The target is Protein SYC1 from Saccharomyces cerevisiae.

Target sequence: MDLPKDKSDRTHQRINLNNSGTDRTNDLYLHIVQTFGCIETTATENATKLLMLGDVEVEISASSVSIEWTQKSMISQTIADSIVIMIIGLCASDKNVLSESELKERNHNVWKIQELQNLFREQFGDSFSIDEGIGKKENVKNGSVTIGKSKATIDFSTMKLIDCNSNPLKGRVESILSIGQKLTTPLC

Starting binder: LDRYERFPFLDLSKEARARGYEFEVRRNQRERQFEFPLREPDGFRFTLTQEITTDDPEEADRMFERFIRQVIRILRLELN

In silico complex, binder last:
Amino acid sequence: MDLPKDKSDRTHQRINLNNSGTDRTNDLYLHIVQTFGCIETTATENATKLLMLGDVEVEISASSVSIEWTQKSMISQTIADSIVIMIIGLCASDKNVLSESELKERNHNVWKIQELQNLFREQFGDSFSIDEGIGKKENVKNGSVTIGKSKATIDFSTMKLIDCNSNPLKGRVESILSIGQKLTTPLC
Amino acid sequence: LDRYERFPFLDLSKEARARGYEFEVRRNQRERQFEFPLREPDGFRFTLTQEITTDDPEEADRMFERFIRQVIRILRLELN
Repeated sequence: MDLPKDKSDRTHQRINLNNSGTDRTNDLYLHIVQTFGCIETTATENATKLLMLGDVEVEISASSVSIEWTQKSMISQTIADSIVIMIIGLCASDKNVLSESELKERNHNVWKIQELQNLFREQFGDSFSIDEGIGKKENVKNGSVTIGKSKATIDFSTMKLIDCNSNPLKGRVESILSIGQKLTTPLC
Repeated sequence: LDRYERFPFLDLSKEARARGYEFEVRRNQRERQFEFPLREPDGFRFTLTQEITTDDPEEADRMFERFIRQVIRILRLELN
């Protein structure tokens, strides 16, 4: 007998925020979309549903956030983990009021660099390395992918490939970088 | 089990509780979910849950290990 495929194929997480009397739905929505991008948005009276890149689905309500993704997709899991961490971080720092422009810049620089580096680690393993400089801002580091004689160098502060001596490697690196760039796409 | 994640969890948990954080990481068999309730010293609270969608014990253990890795990342955020 086969298990129900819908449940066995999807991971579902929920963050219950224990209702503090503050409705954070719109604030969370704006940060999630500005940081990760969104393919489709569906609003109902009590919730906003987002279809994100990597087949990640997010539902935001006043008291909780539900996140669902394809269980065995490492890219989807990385995006979902990062959304969860951002939600908790924003809710923990709710006393710090930032303008929409400041939130967009903060989320763009912090999340995108870290998650993009995680994607490179997942795709290239030991062939990927980051400059081991002392931590300042996380976006000051360069990275490289080295496979035999092929090498690509990435500037994570600009999210651009700055040098590569191999067209096949260039294509792989640019595919990963395009995911990071698309995660800043406005509301769909 | 990745030893890289196991040692940071024990260290982070010790530091977090010393700072007044209250939390648990548990597998709830009755509700078929992993649970991470947390309360900050200032009163902010949340509960992260994840459904257990497999009857295979080995796969459930791997899911729990991934859940613990996520908890480690959250605790690092909380302690910064």

All structures and binding effects here are computed, not measured.

The first variant makes the binder swap R45E, and predicted binding is improved. On the binder's third strand, both arginine and glutamate only graze target Asn16, Leu17 and Asn18, while binder Arg66 newly rests against target Gln77. The local contacts do not explain why reversing the charge helps. This variant becomes the running best.

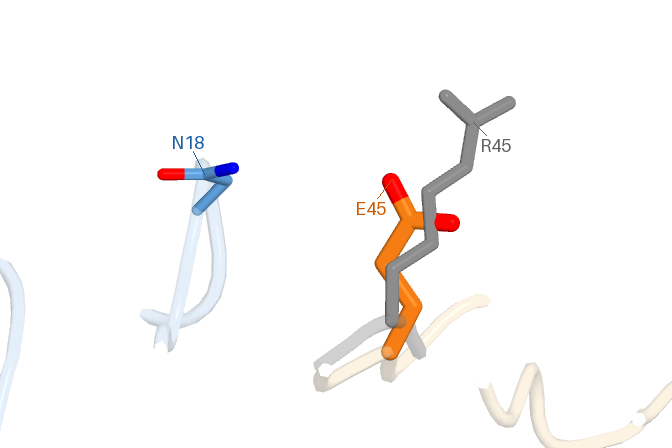
R45E beside target Asn18, with the old side chain in gray, the new one in orange and the target in blue. Only one of the repeated predictions is pictured each time, with dashes for its possible hydrogen bonds; the discussion ignores those that don't recur across predictions.

With E40L, T49W and E59N together, predicted binding is reduced. Leu40, on the binder's second strand, settles against target Ala92, and Trp49, on the third, keeps the backbone hydrogen bond to target Arg14 while covering that residue and His12. However, the shorter Asn59 in the second helix loses the hydrogen bond to target Gln71. The binder also shifts, and its Gln70 and Arg73 lose their bonds to target Asp81. These losses may outweigh the added packing, and the swaps are dropped.

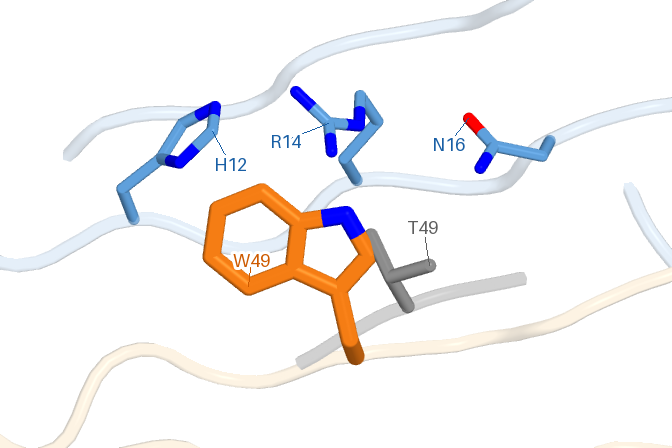
T49W with target His12, Arg14 and Asn16.

Combining P8E, Q50E and R73L slightly improves predicted binding. In the binder's second helix, Arg73 forms salt bridges with target Asp81 and Glu115; leucine gives these up and lies against target Asp81, Ile85 and Trp111, a partly nonpolar patch that may suit it. On the third strand, Glu50 keeps glutamine's contacts with target Thr11 and Gln13, and Glu8 in the first helix only brushes target Lys112. No single swap can be credited, and all three join the running best.

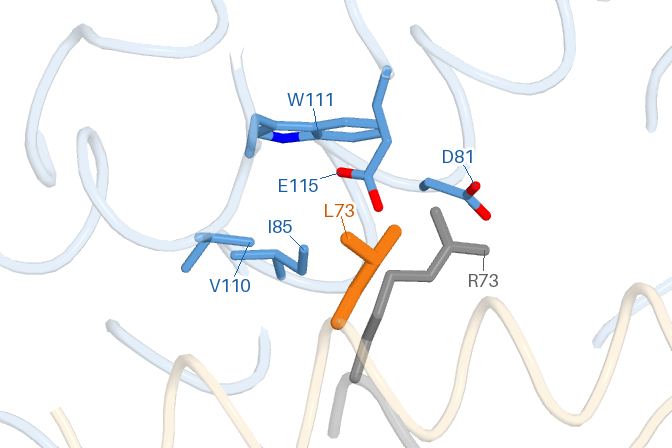
R73L among target Asp81, Ile85, Val110, Trp111 and Glu115.

Next come D42N and L77A, and predicted binding is improved. Asn42 removes a charge from a binder loop and just reaches target Ala92. In the second helix, Ala77 gives up leucine's packing against target Ile85, Ile88 and Val110, along with a backbone hydrogen bond to target Arg106, retaining only a faint touch on Ile85. Meanwhile, binder Phe46 gains contact with target Ile15. The strand may sit more snugly, though either swap could be responsible. Both are carried forward.

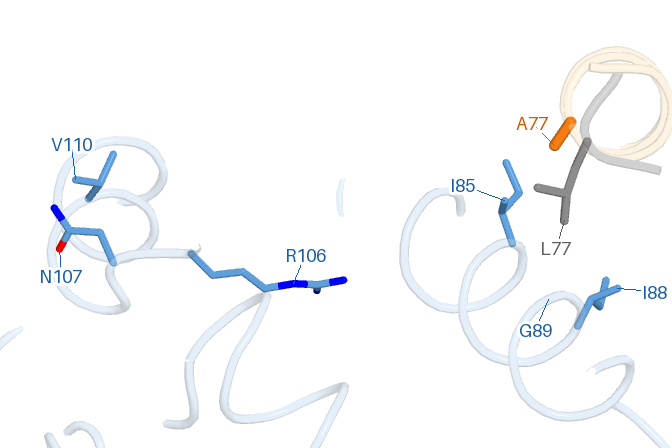
L77A with target Ile85, Ile88, Gly89, Arg106, Asn107 and Val110.

A16L leaves predicted binding essentially unchanged. Neither alanine nor leucine at this position in the binder's first helix makes lasting contact with the target, so the extra nonpolar bulk presumably has nothing there to grip. The running best keeps alanine.

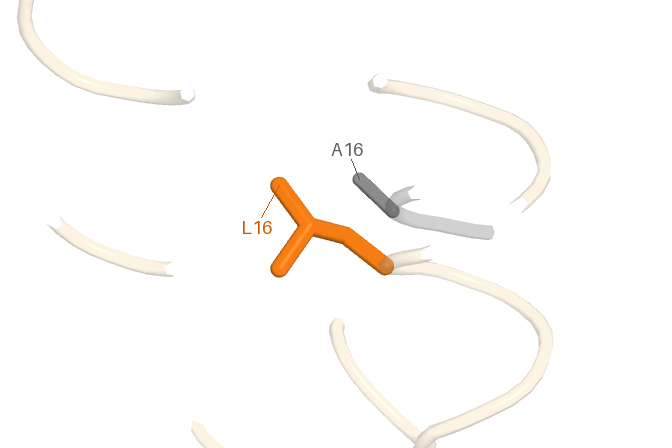
A16L, with no target residue near enough to draw.

Predicted binding is also about the same with T47Q. Threonine and glutamine on the binder's third strand both pair with target Asn16 through a backbone hydrogen bond. Such bonds use main-chain atoms, which probably explains why another polar side chain is tolerated. The swap is not kept.

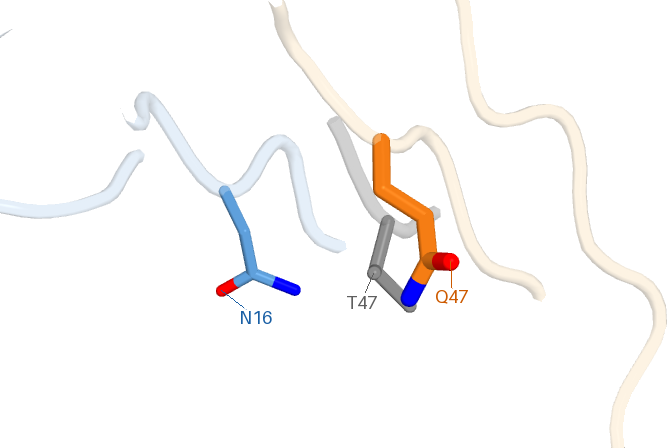
T47Q next to target Asn16.

The variant carrying F46L and L48E shows greatly reduced predicted binding. In the running best, these third-strand residues lie against the target, Phe46 on its Ile15 and Ile88, and Leu48 on its Gln13. The variant cannot be placed reliably, so its new contacts are unknown. Leucine may fill the ring's space poorly, and burying a glutamate usually costs favorable interactions with water. Both swaps are discarded.

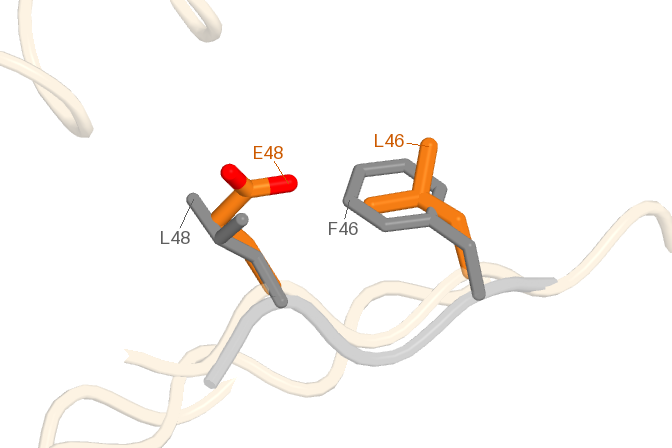
F46L and L48E, with the old binder overlaid on the new pose and no target residue near enough to draw.

Pairing T49Q with R66T makes little difference to predicted binding. Binder Gln49 preserves the backbone bond to target Arg14 and adds a hydrogen bond to target Asn16. In the second helix, the short Thr66 scarcely reaches target Gln77, which arginine leans against, and binder Phe46 loses target Ile15. Gains and losses may cancel, and the running best stands.

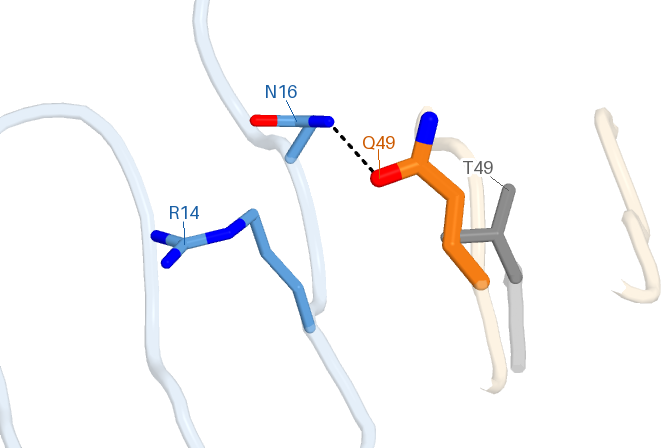
T49Q alongside target Arg14 and Asn16.

After A77L and E78L, both in the binder's second helix, predicted binding is about unchanged. The restored Leu77 meets target Ile85, Ile88 and Lys95 and makes a backbone hydrogen bond to that lysine, while Leu78 only skims the surface. Elsewhere, binder Phe46, Arg66 and Leu73 lose contact with target Ile15, Gln77 and Asp81, respectively. The added bulk seems to redistribute contacts without net benefit, and neither swap is retained.

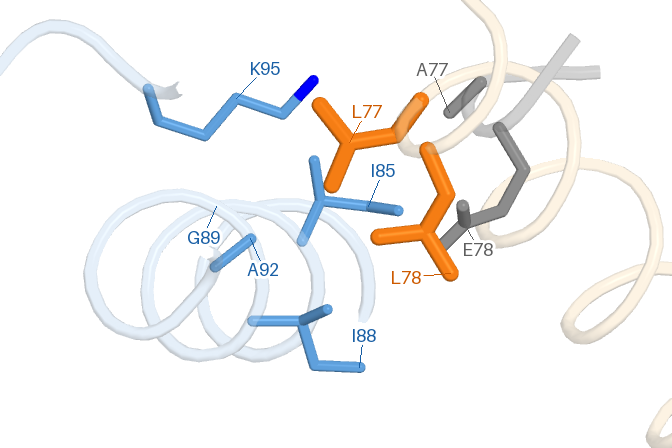
A77L and E78L with target Ile85, Ile88, Gly89, Ala92 and Lys95.

Introducing F46Y and L48F sharply reduces predicted binding. Binder Tyr46 still touches target Ile88 but no longer Ile15, while binder Phe48 keeps target Gln13 and adds Val84. Tyrosine's hydroxyl may be unwelcome between nonpolar isoleucines, or the larger ring at position 48 may disturb the strand's fit. As with F46L and L48E, the two effects cannot be separated, but the pair appears sensitive to both shape and polarity. Phe46 and Leu48 stay.

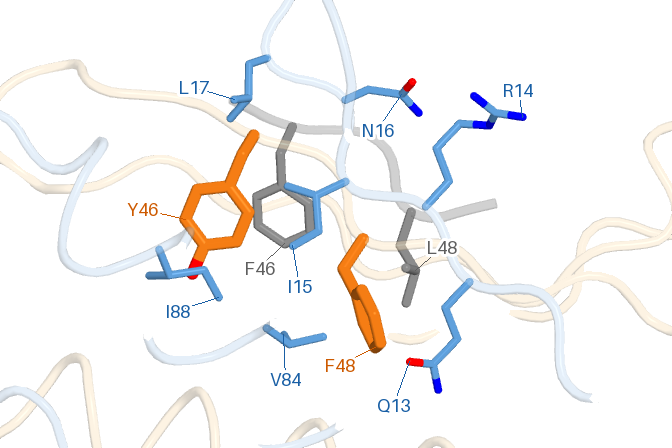
F46Y and L48F with target Gln13, Ile15, Val84, Ile88 and neighboring residues.

When T53N, Q70H and I74W are combined, predicted binding is greatly reduced. In the running best's second helix, Gln70 hydrogen-bonds to target Gln13 and Asp81, linking a strand and a helix of the target, and Ile74 sits against target Ile88. Binder Thr53, in a loop, has only glancing contact with target Arg10 and His12. No dependable arrangement emerges for the variant. Histidine may fail to reproduce glutamine's bridge, and tryptophan may be too large for isoleucine's place. None of the swaps is kept.

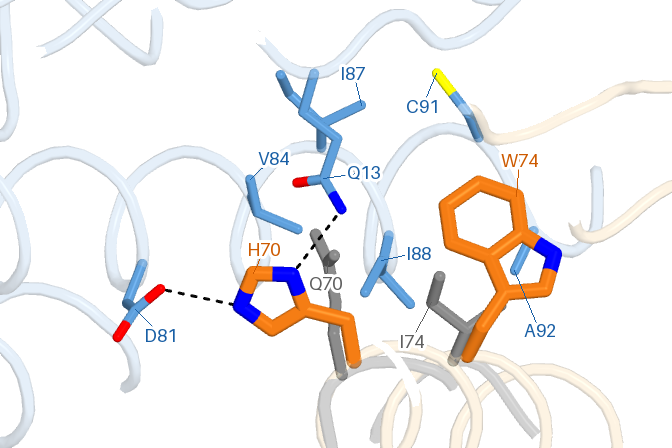
I74W and Q70H, with the old binder overlaid on the new pose, near target residues including Gln13, Asp81, Val84 and Ile88.

R32N with A77L leaves predicted binding roughly level. Position 32, on the binder's second strand, has no persistent target contact with either side chain. Leu77 reaches target Ile85, Ile88 and Val97, but binder Phe46 again loses target Ile15, and binder Leu73 loses target Asp81. This second neutral result with leucine cautions against crediting the earlier gain to L77A alone. The running best remains as it is.

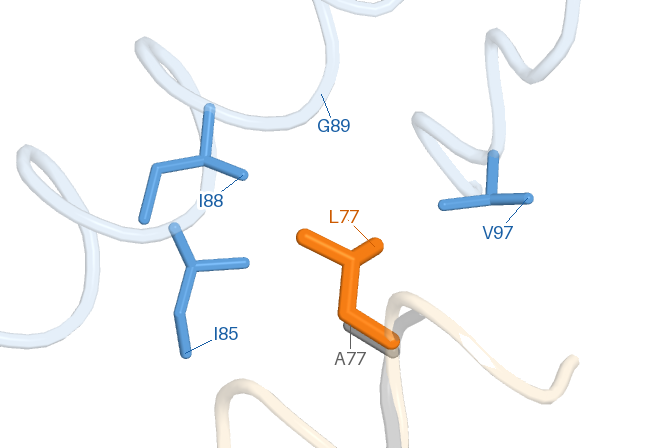
A77L, with the old binder overlaid on the new pose, beside target Ile85, Ile88, Gly89 and Val97.

For E40D plus E78L, predicted binding is practically unchanged. Before and after the swaps, binder position 40 only brushes target Ala92, and position 78 does the same with target Ile88. Both seem too peripheral for these changes to matter. Binder Glu45 gains hydrogen bonding to target Asn18 without evident benefit, and the variant is set aside.

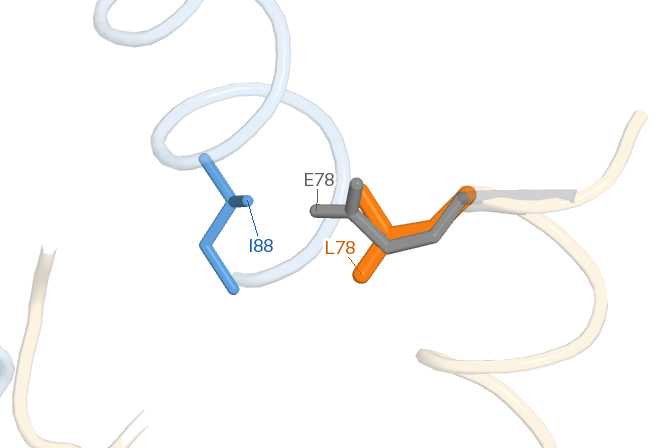
E78L near target Ile88.

With F44I and T49W, predicted binding is strongly reduced. On the binder's third strand, Phe44 spans target Leu17, Cys91 and Ala92, whereas the smaller, branched isoleucine holds only Ala92. Binder Trp49 keeps the backbone bond and lies over target Arg14 and Asn16, but binder Phe46 and Glu51 lose their packing against target Ile15 and His12, respectively. Losing the ring at position 44 is a plausible cause, yet both variants containing T49W fare worse, so tryptophan may contribute. Neither swap is adopted.

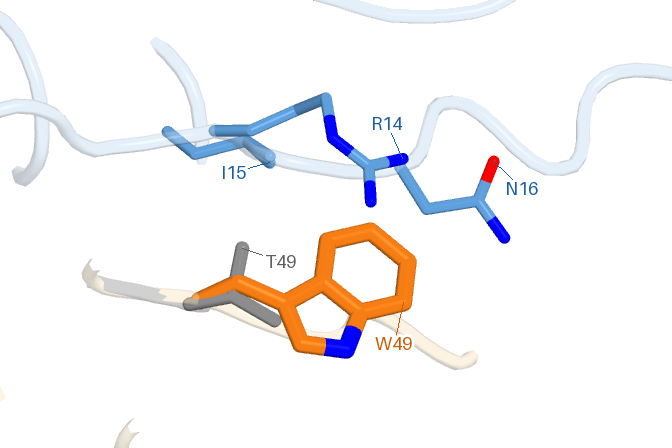
T49W, with the old binder overlaid on the new pose, next to target Arg14, Ile15 and Asn16.

The overall best design carries P8E, D42N, R45E, Q50E, R73L and L77A. Its predicted binding is greatly improved over the start, and its interface is modelled with confidence.

Final binder: LDRYERFEFLDLSKEARARGYEFEVRRNQRERQFEFPLREPNGFEFTLTEEITTDDPEEADRMFERFIRQVILILRAELN

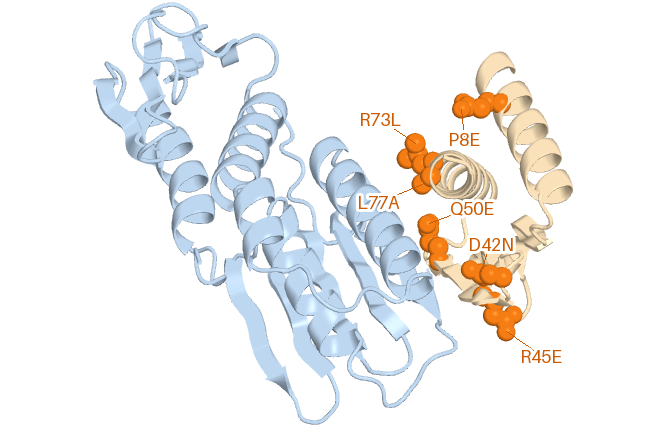
The whole final complex, with the target in pale blue, the binder in pale orange and side chains that differ from the start as orange spheres.

Against this target, the predictions favor a binder strand that pairs backbone to backbone, joining positions 47, 49 and 51 to target Asn16, Arg14 and His12. Threonine or glutamine serves at 47 and 49, and glutamate is preferred to arginine at 45. The strand's packing calls for well-fitted nonpolar side chains: Phe44 against target Leu17, Cys91 and Ala92, Phe46 between target Ile15 and Ile88, and Leu48 on target Gln13.

On the binder's second helix, the favored arrangement has polar Gln70 bridging target Gln13 and Asp81, with medium-sized nonpolar Leu73 and Ile74 against target Asp81 and Ile88. Leucine at binder positions 16, 77 or 78 brings no predicted gain. The changes to avoid, each seen only in combination, are replacing the phenylalanines at 44 and 46, adding charge or bulk at 48, putting tryptophan at 49 or 74, and disturbing the hydrogen-bonding side chains at 59 and 70.